# Design review: a minibinder against an Actinomycetes nitroreductase

The starting design is a 72-residue minibinder with three helices and no reliably predicted position on its target, a nitroreductase from Actinomycetes. All structures and outcomes here are computed predictions, untested by experiment.

Target sequence: MTDLRPLSPAEAVRGLRRAGDAARGFLGTDPVTQNDALLVRELTRREAKVYAAGGALVGCVPNRAQPRQVYVSSTSAGPEPVRALLGHLTTYQRRTSFVALVGADGAAAFLGAGFARGGVLPGHHYAGHAFHDVLVLVKEEPCRS

Starting design: GPEYESEEERRAVEEGIKQYIKHFEDFLDALKERGKLSEEKKQELMKQYKKLANKEDFPEPNELQRKIMREV

Here is the predicted structure of the unmutated complex.
């Protein structure tokens, strides 16, 4: 069982810096191109909730158009931090729909946590002077309690 | 407001906005290189993006990039 520890925006930014390349694209941020002040403002503006999950970060941002849906991210290659995040979100926040927007390298963690391929956004992420596909991974988790 | 009364904090935010604008321009130049955007359209988009720099909800480049790619 992976315990989640909530992080302030400032703590989250320090964690993203330590995660390096694994943090690129985390909840739509890019620590390589954004300084700490803007990262803190972006996480705050989006009402992001970020958690430490062992040595990794996980987090979510609400979808303003569909409040029971959240976008989720993880810096871990493994699925256990993602599973812990989803358990928390379904139990304590009544979220029922989860969307991860990831590059190919990030997909395994979410697929291992039960996400399914919902689509591909071709060339939608520009980084390193190149365009990269964005995989849309989705999971529905009805909350009837 | 009292949240960023320090000059250091204000300068950091202003520098970050410049970095956002630079990243957005690099993205548009890459679209031009691929034949997906004219120079005229690039200049129009840059002007529109820079107008947003004074708003409280200034979009970061990756968010706006995804919106543009859906329309190309």
């Amino acid at each position: 069982m992976t315990d989640l520890r909530p992080l302030s925006p400032a703590e989250a930014v320090r964690g993203l810096r330590r995660a390096g390349d694994a943090a690129r694209g985390f909840l739509g941020t890019d620590p390589v191109t954004q300084n700490d002040a803007l990262l803190v403002r972006e996480l705050t503006r989006r009402e992001a909730k970020v958690y430490a999950a062992g040595g990794a970060l996980v987090g979510c941002v609400p979808n303003r158009a569909q409040p029971r849906q959240v976008y989720v991210s993880s810096t871990s290659a493994g699925p256990e931090p993602v599973r812990a995040l989803l358990g928390h979100l379904t139990t304590y926040q009544r979220r029922t729909s989860f969307v991860a927007l990831v590059g190919a390298d990030g997909a395994a963690a979410f697929l291992g946590a039960g996400f399914a391929r919902g689509g591909v956004l071709p060339g939608h992420h520009y980084a390193g002077h190149a365009f990269h596909d964005v995989l849309v991974l989705v999971k529905e988790e009805p909350c009837r309690s | 407001g009292p949240e960023y009364e320090s000059e250091e904090e204000r300068r950091a935010v202003e520098e970050g906005i410049k970095q956002y604008i630079k990243h957005f321009e690099d993205f548009l130049d890459a679209l031009k290189e691929r034949g997906k955007l004219s120079e005229e359209k690039k200049q129009e988009l840059m002007k529109q993006y820079k107008k947003l720099a004074n708003k409280e909800d200034f979009p970061e480049p990756n968010e706006l990039q995804r919106k543009i790619m859906r329309e190309v």

Each variant is made from the working design, the best so far, and compared with it.

## Binder helices 1 and 3

The first variant changes H to E at position 23 and N to K at position 62. It scores level with the start and is not kept. Neither design finds a definite site.

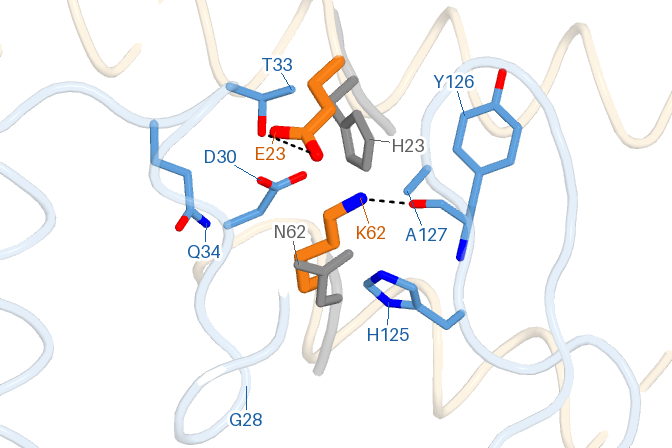
H to E at 23 and N to K at 62, with old side chains gray, new ones orange, and target G28, D30, T33, Q34, H125, Y126 and A127 blue. The close-ups each come from a single predicted structure, whose polar contacts are dashed; some don't hold up in repeat predictions, and the text doesn't count them.

Replacing G with A at position 16, Y with L at position 20 and D with Y at position 26 gives a predicted loss. Placement stays uncertain, so contacts cannot explain it.

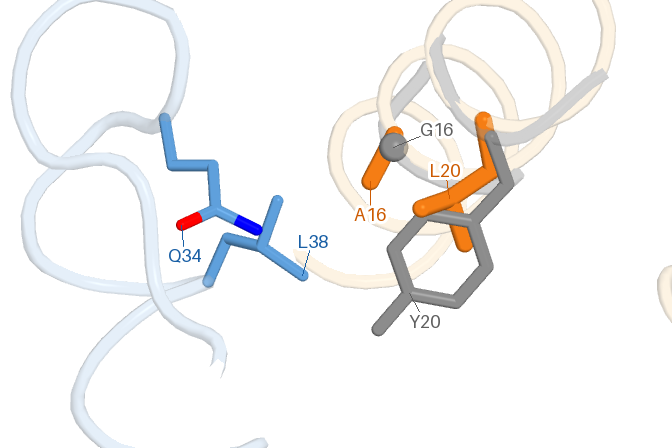
Y to L at 20 and G to A at 16, with target Q34 and L38.

With Q to N at position 19, A to I at position 30 and N to L at position 62, the binder scores below the start. The added hydrophobic side chains bring no dependable interface.

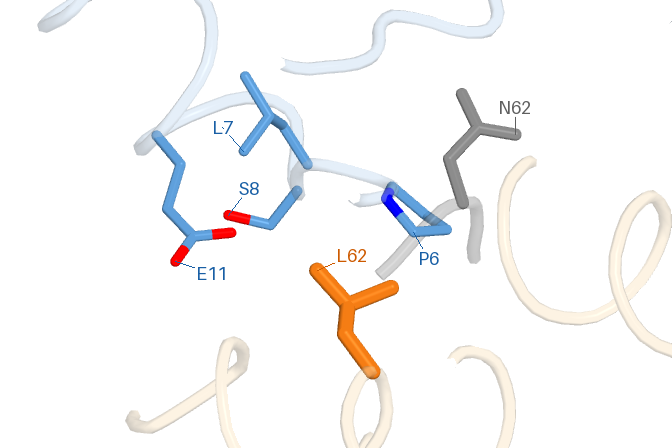
N to L at 62, with target P6, L7, S8 and E11.

Changing Y to L at position 20, A to D at position 30 and R to T at position 66 comes out ahead in the prediction and gives a new working design. The binder now has a defined site. Its L20 lies against target L38, a natural hydrophobic pairing, and its T66 meets target H124. Binder D30 hydrogen-bonds to target Y126 and H129, both able to donate to a carboxylate, and rests against Y126 and F131. The credit is shared, and L20 also appears in an earlier loss.

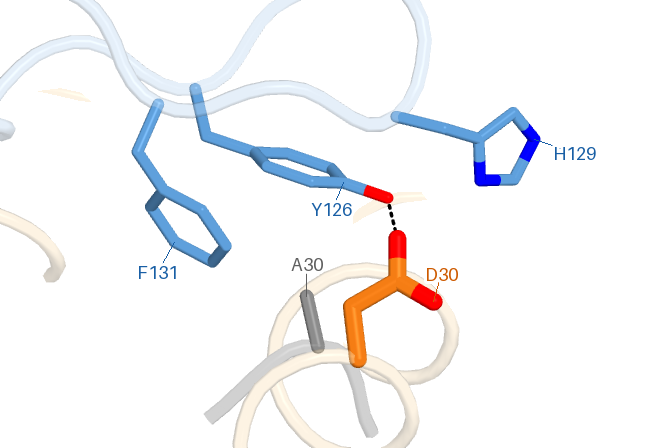
A to D at 30, with target Y126, H129 and F131.

## The target's helix and aromatic strands

A to Y at position 12, H to Q at position 23 and F to H at position 58 are together expected to reduce affinity. Beforehand, binder A12 has a backbone hydrogen bond to target N35, H23 contacts target T33 and Y126, and F58 grazes target E42 and R45. Afterwards, placement is unreliable. Tyrosine may be too bulky so near N35.

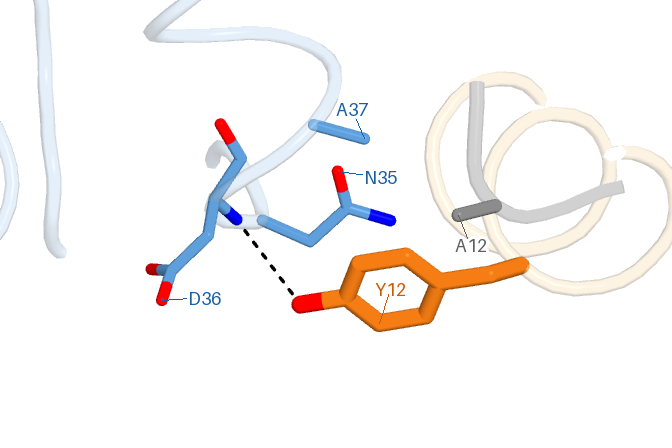
A to Y at 12, with target N35, D36 and A37.

F to R at position 27, E to D at position 56 and E to D at position 63 leave the prediction essentially unchanged and are not retained. Binder R27 contacts target Y126 and F131 as F27 does, suggesting that a ring is unnecessary here. The shorter acids lose the backbone hydrogen bond from position 56 to target R45 and the salt bridge from 63 to target R46. In possible compensation, binder Q65 gains contact with target H124, and binder E60 no longer lies near the like-charged target E42.

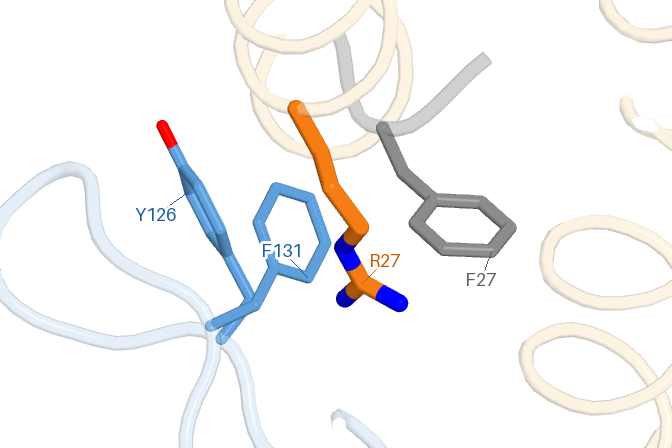
F to R at 27, with target Y126 and F131.

A variant with A to S at position 12, E to V at position 56 and E to K at position 60 comes out behind in the prediction. The original residues hydrogen-bond to target N35, R45 and Q34 respectively, whereas the variant has no settled position. Lysine might suit target E42, but a more positive loop may sit poorly beside target R41, R45 and R46.

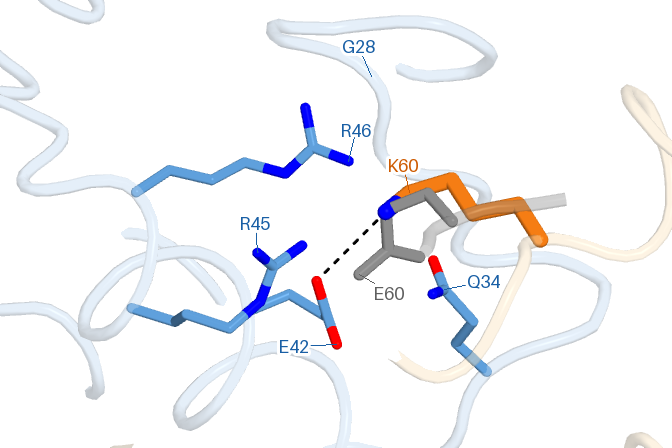
E to K at 60, with target G28, Q34, E42, R45 and R46.

Combining I to A at position 17, R to E at position 34 and D to R at position 57 produces a large predicted loss. In the working design, I17 brushes target L38, R34 lies against target F131, and D57 forms a salt bridge with target R45. No clear placement survives. Reversing the charge at 57 plausibly turns attraction into repulsion, though the other replacements may contribute.

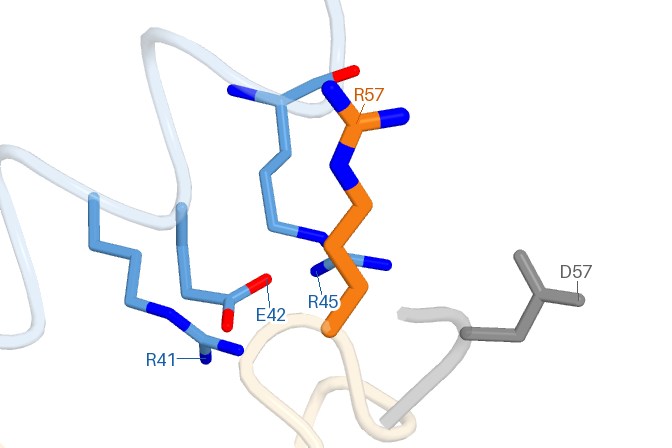
D to R at 57, overlaid on the earlier pose, with target R41, E42 and R45.

The binder scores below the working design with D to L at position 30 and R to M at position 70. Leucine cannot reproduce the aspartate's hydrogen bonds to target Y126 and H129, and the site becomes uncertain. Binder R70 only skims target H124 at this stage, making position 30 the likelier cause.

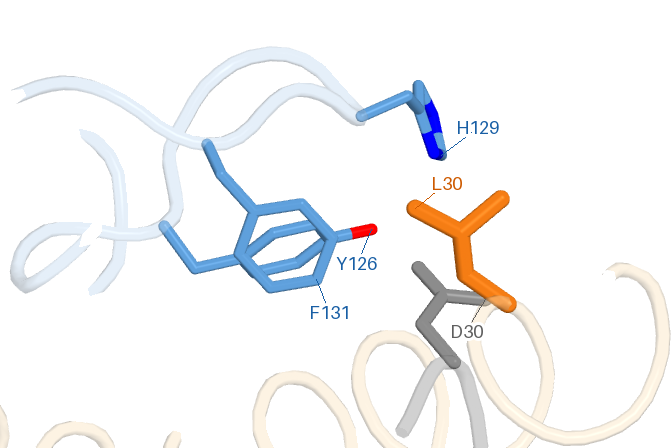
D to L at 30, with target Y126, H129 and F131.

E to D at position 15, L to A at position 20 and E to D at position 60 bring a predicted loss. All three side chains shorten, and the binder lacks a firm position. They may no longer reach their target partners: N35, lightly touched by E15; L38, covered by L20; and Q34, hydrogen-bonded to E60.

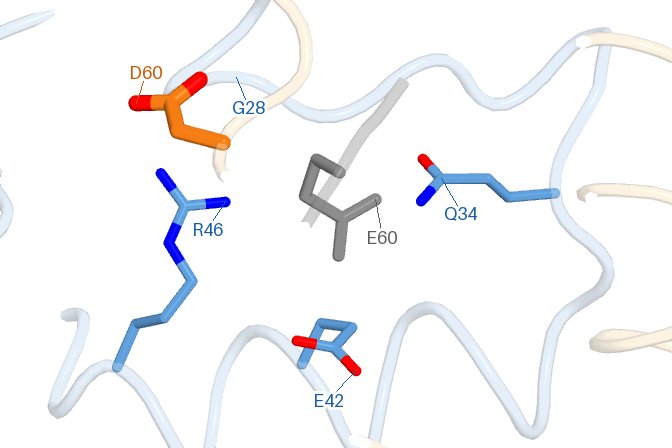
E to D at 60, overlaid on the earlier pose, with target G28, Q34, E42 and R46.

## Around target Y126, H129 and F131

Changing F to M at position 27, D to K at position 30 and T to K at position 66 is expected to reduce affinity. The old residues together engage target H124, Y126, H129 and F131; the new ones give no trustworthy arrangement. Long, positive lysines may be poor substitutes for short polar groups against these rings.

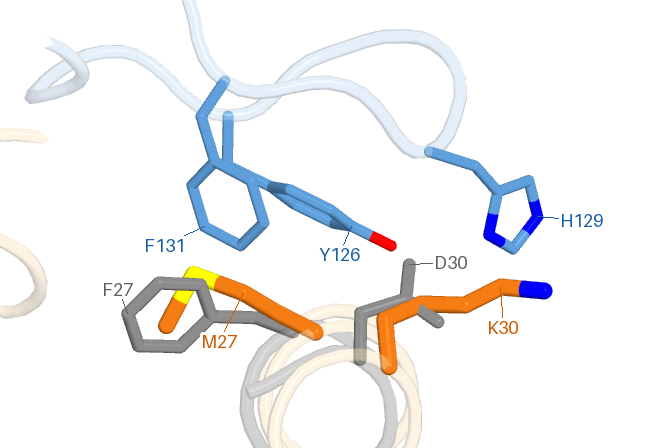
D to K at 30 and F to M at 27, overlaid on the earlier pose, with target Y126, H129 and F131.

With D to A at position 30, R to V at position 34 and Q to V at position 65, the variant falls behind in the prediction. It gives up the carboxylate bonded to target Y126 and H129, the arginine against F131 and a glutamine grazing Y126, and its placement is unresolved. This again points to binder D30 without isolating it.

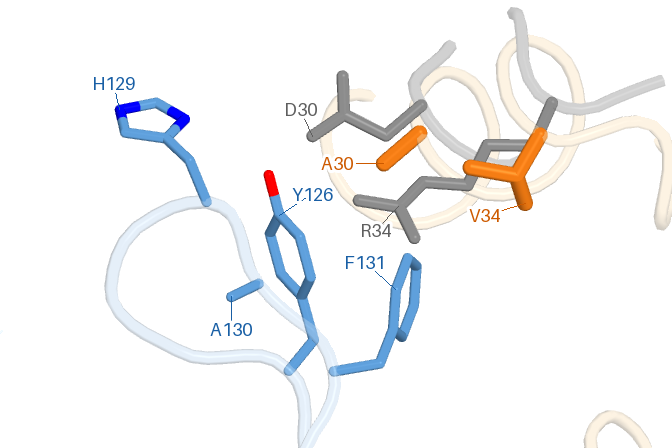
D to A at 30 and R to V at 34, with target Y126, H129, A130 and F131.

F to D at position 27, L to A at position 45 and Q to L at position 65 yield a predicted gain and are carried forward. Binder L65 sits against target Y126, which glutamine hardly reaches, plausibly giving the ring a better nonpolar partner. Binder D27 keeps Y126 but loses F131, and position 45 has no lasting target contact either way. Elsewhere, binder N62 gains packing against target H125 and a hydrogen bond to the Y126 backbone. Binder H23 leaves Y126, and binder D30 shifts its packing from Y126 and F131 to H129.

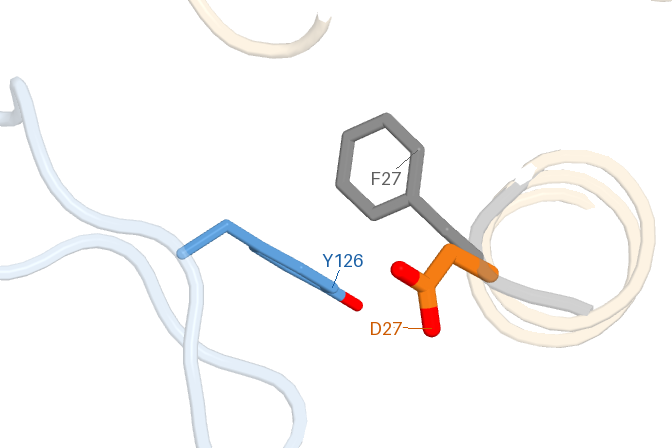
F to D at 27, with target Y126.

Pairing G to S at position 16 with D to H at position 30 scores far below the working design. Binder G16 lies just within reach of target N35 and L38, where a side chain may not fit, and histidine may fail to preserve binder D30's hydrogen bond to target H129. The variant cannot be placed with confidence, so either explanation is possible.

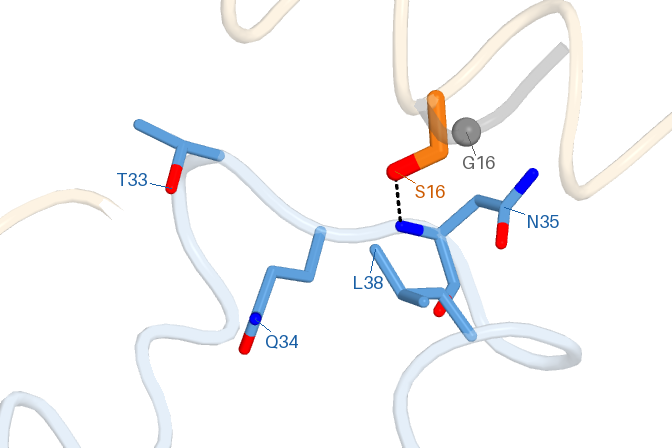
G to S at 16, with target T33, Q34, N35 and L38.

## The binder loop and the start of helix 3

F to I at position 58 and E to T at position 60 are expected to enhance affinity greatly, and both join the working design. Position 58 stays marginal, grazing target E42 but no longer R45. Position 60 trades a salt bridge with target R46 for packing against target D30 and Q34. Compact, neutral threonine may let the loop seat better, although the two replacements are not separated. Binder R34 also gains a hydrogen bond to target H129, P61 meets target T33 and T66 meets target H125, while binder D30 loses its packing against H129.

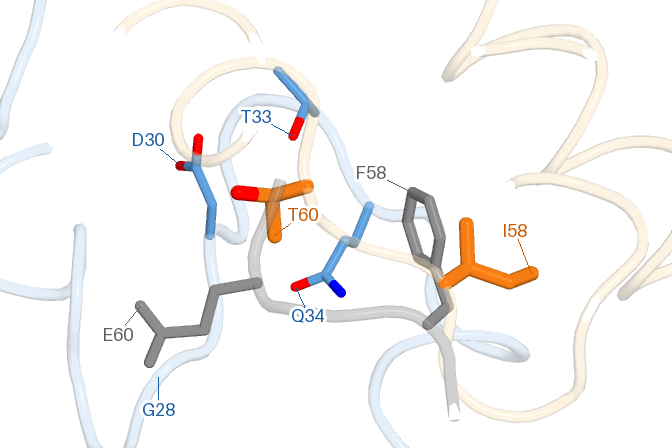
E to T at 60 and F to I at 58, with target G28, D30, T33 and Q34.

A variant carrying R to K at position 11, P to A at position 61 and V to A at position 72 comes out behind in the prediction. Of the replaced residues, only P61 steadily touches the target, at T33, and alanine loses that contact. Proline's ring or rigidity may therefore matter. Binder E3, Y4 and E9 pick up target R41, but L20 loses target Q34, and binder D27 and D30 lose their packing and hydrogen bond, respectively, with target Y126.

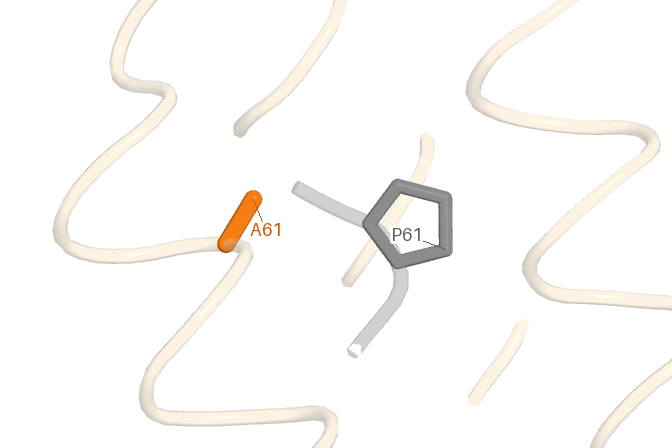
P to A at 61, with no target residue close enough to draw.

V to A at position 13 with T to F at position 60 gives a large predicted loss. Position 13 still brushes target A37 and L38 but loses R41. Binder F60 contacts target G25 and L101 instead of D30 and Q34, suggesting that the bulky ring shifts the binder. New contacts form with target R46, G123 and H124, while binder L20, L31 and D57 lose their packing against target Q34, F131 and R45 respectively.

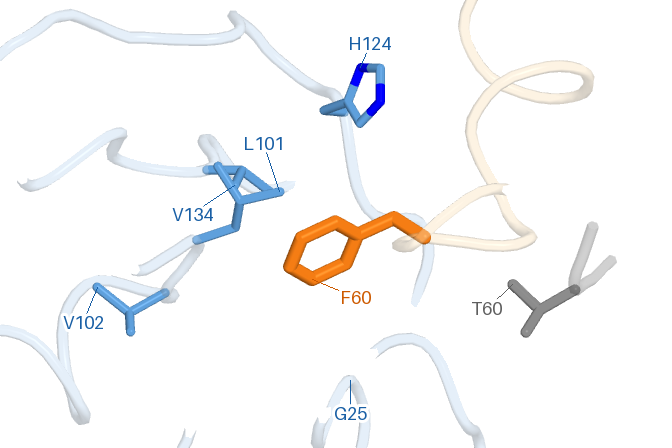
T to F at 60, with target G25, L101, V102, H124 and V134.

## The whole interface

The best design scores far above the start and has a confidently predicted interface. It carries the replacements L20, D27, D30, A45, I58, T60, L65 and T66.

Final design: GPEYESEEERRAVEEGIKQLIKHFEDDLDDLKERGKLSEEKKQEAMKQYKKLANKEDIPTPNELLTKIMREV

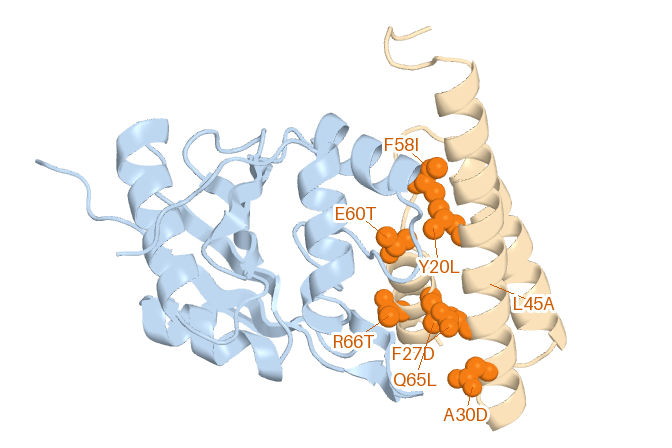
The final complex, with the target pale blue, the binder pale orange and side chains that differ from the start as orange spheres.

The predictions favor a binder that surrounds the target's rings, H124, H125, Y126, H129 and F131, with both nonpolar packing and hydrogen bonds. Binder L31, L65 and M69 supply hydrophobic surface, and compact T66 touches the patch from H124 to F131. Binder D30, R34, N62 and R70 supply the hydrogen bonds. Position 27 need not be aromatic.

Along target D30 to L38, the favored arrangement has leucine at binder position 20, histidine at 23, threonine at 60 and proline at 61, with very small residues at 12 and 16. Beside target R41 and R45, it has an acidic loop, with binder D57 forming the salt bridge to R45.

The predictions argue against replacing binder D30 or P61, shortening L20, enlarging 12 or 16, putting positive charge at 57, 60 or 66, or placing a large ring at 60. Because every variant combines replacements, these preferences for individual positions remain inferences.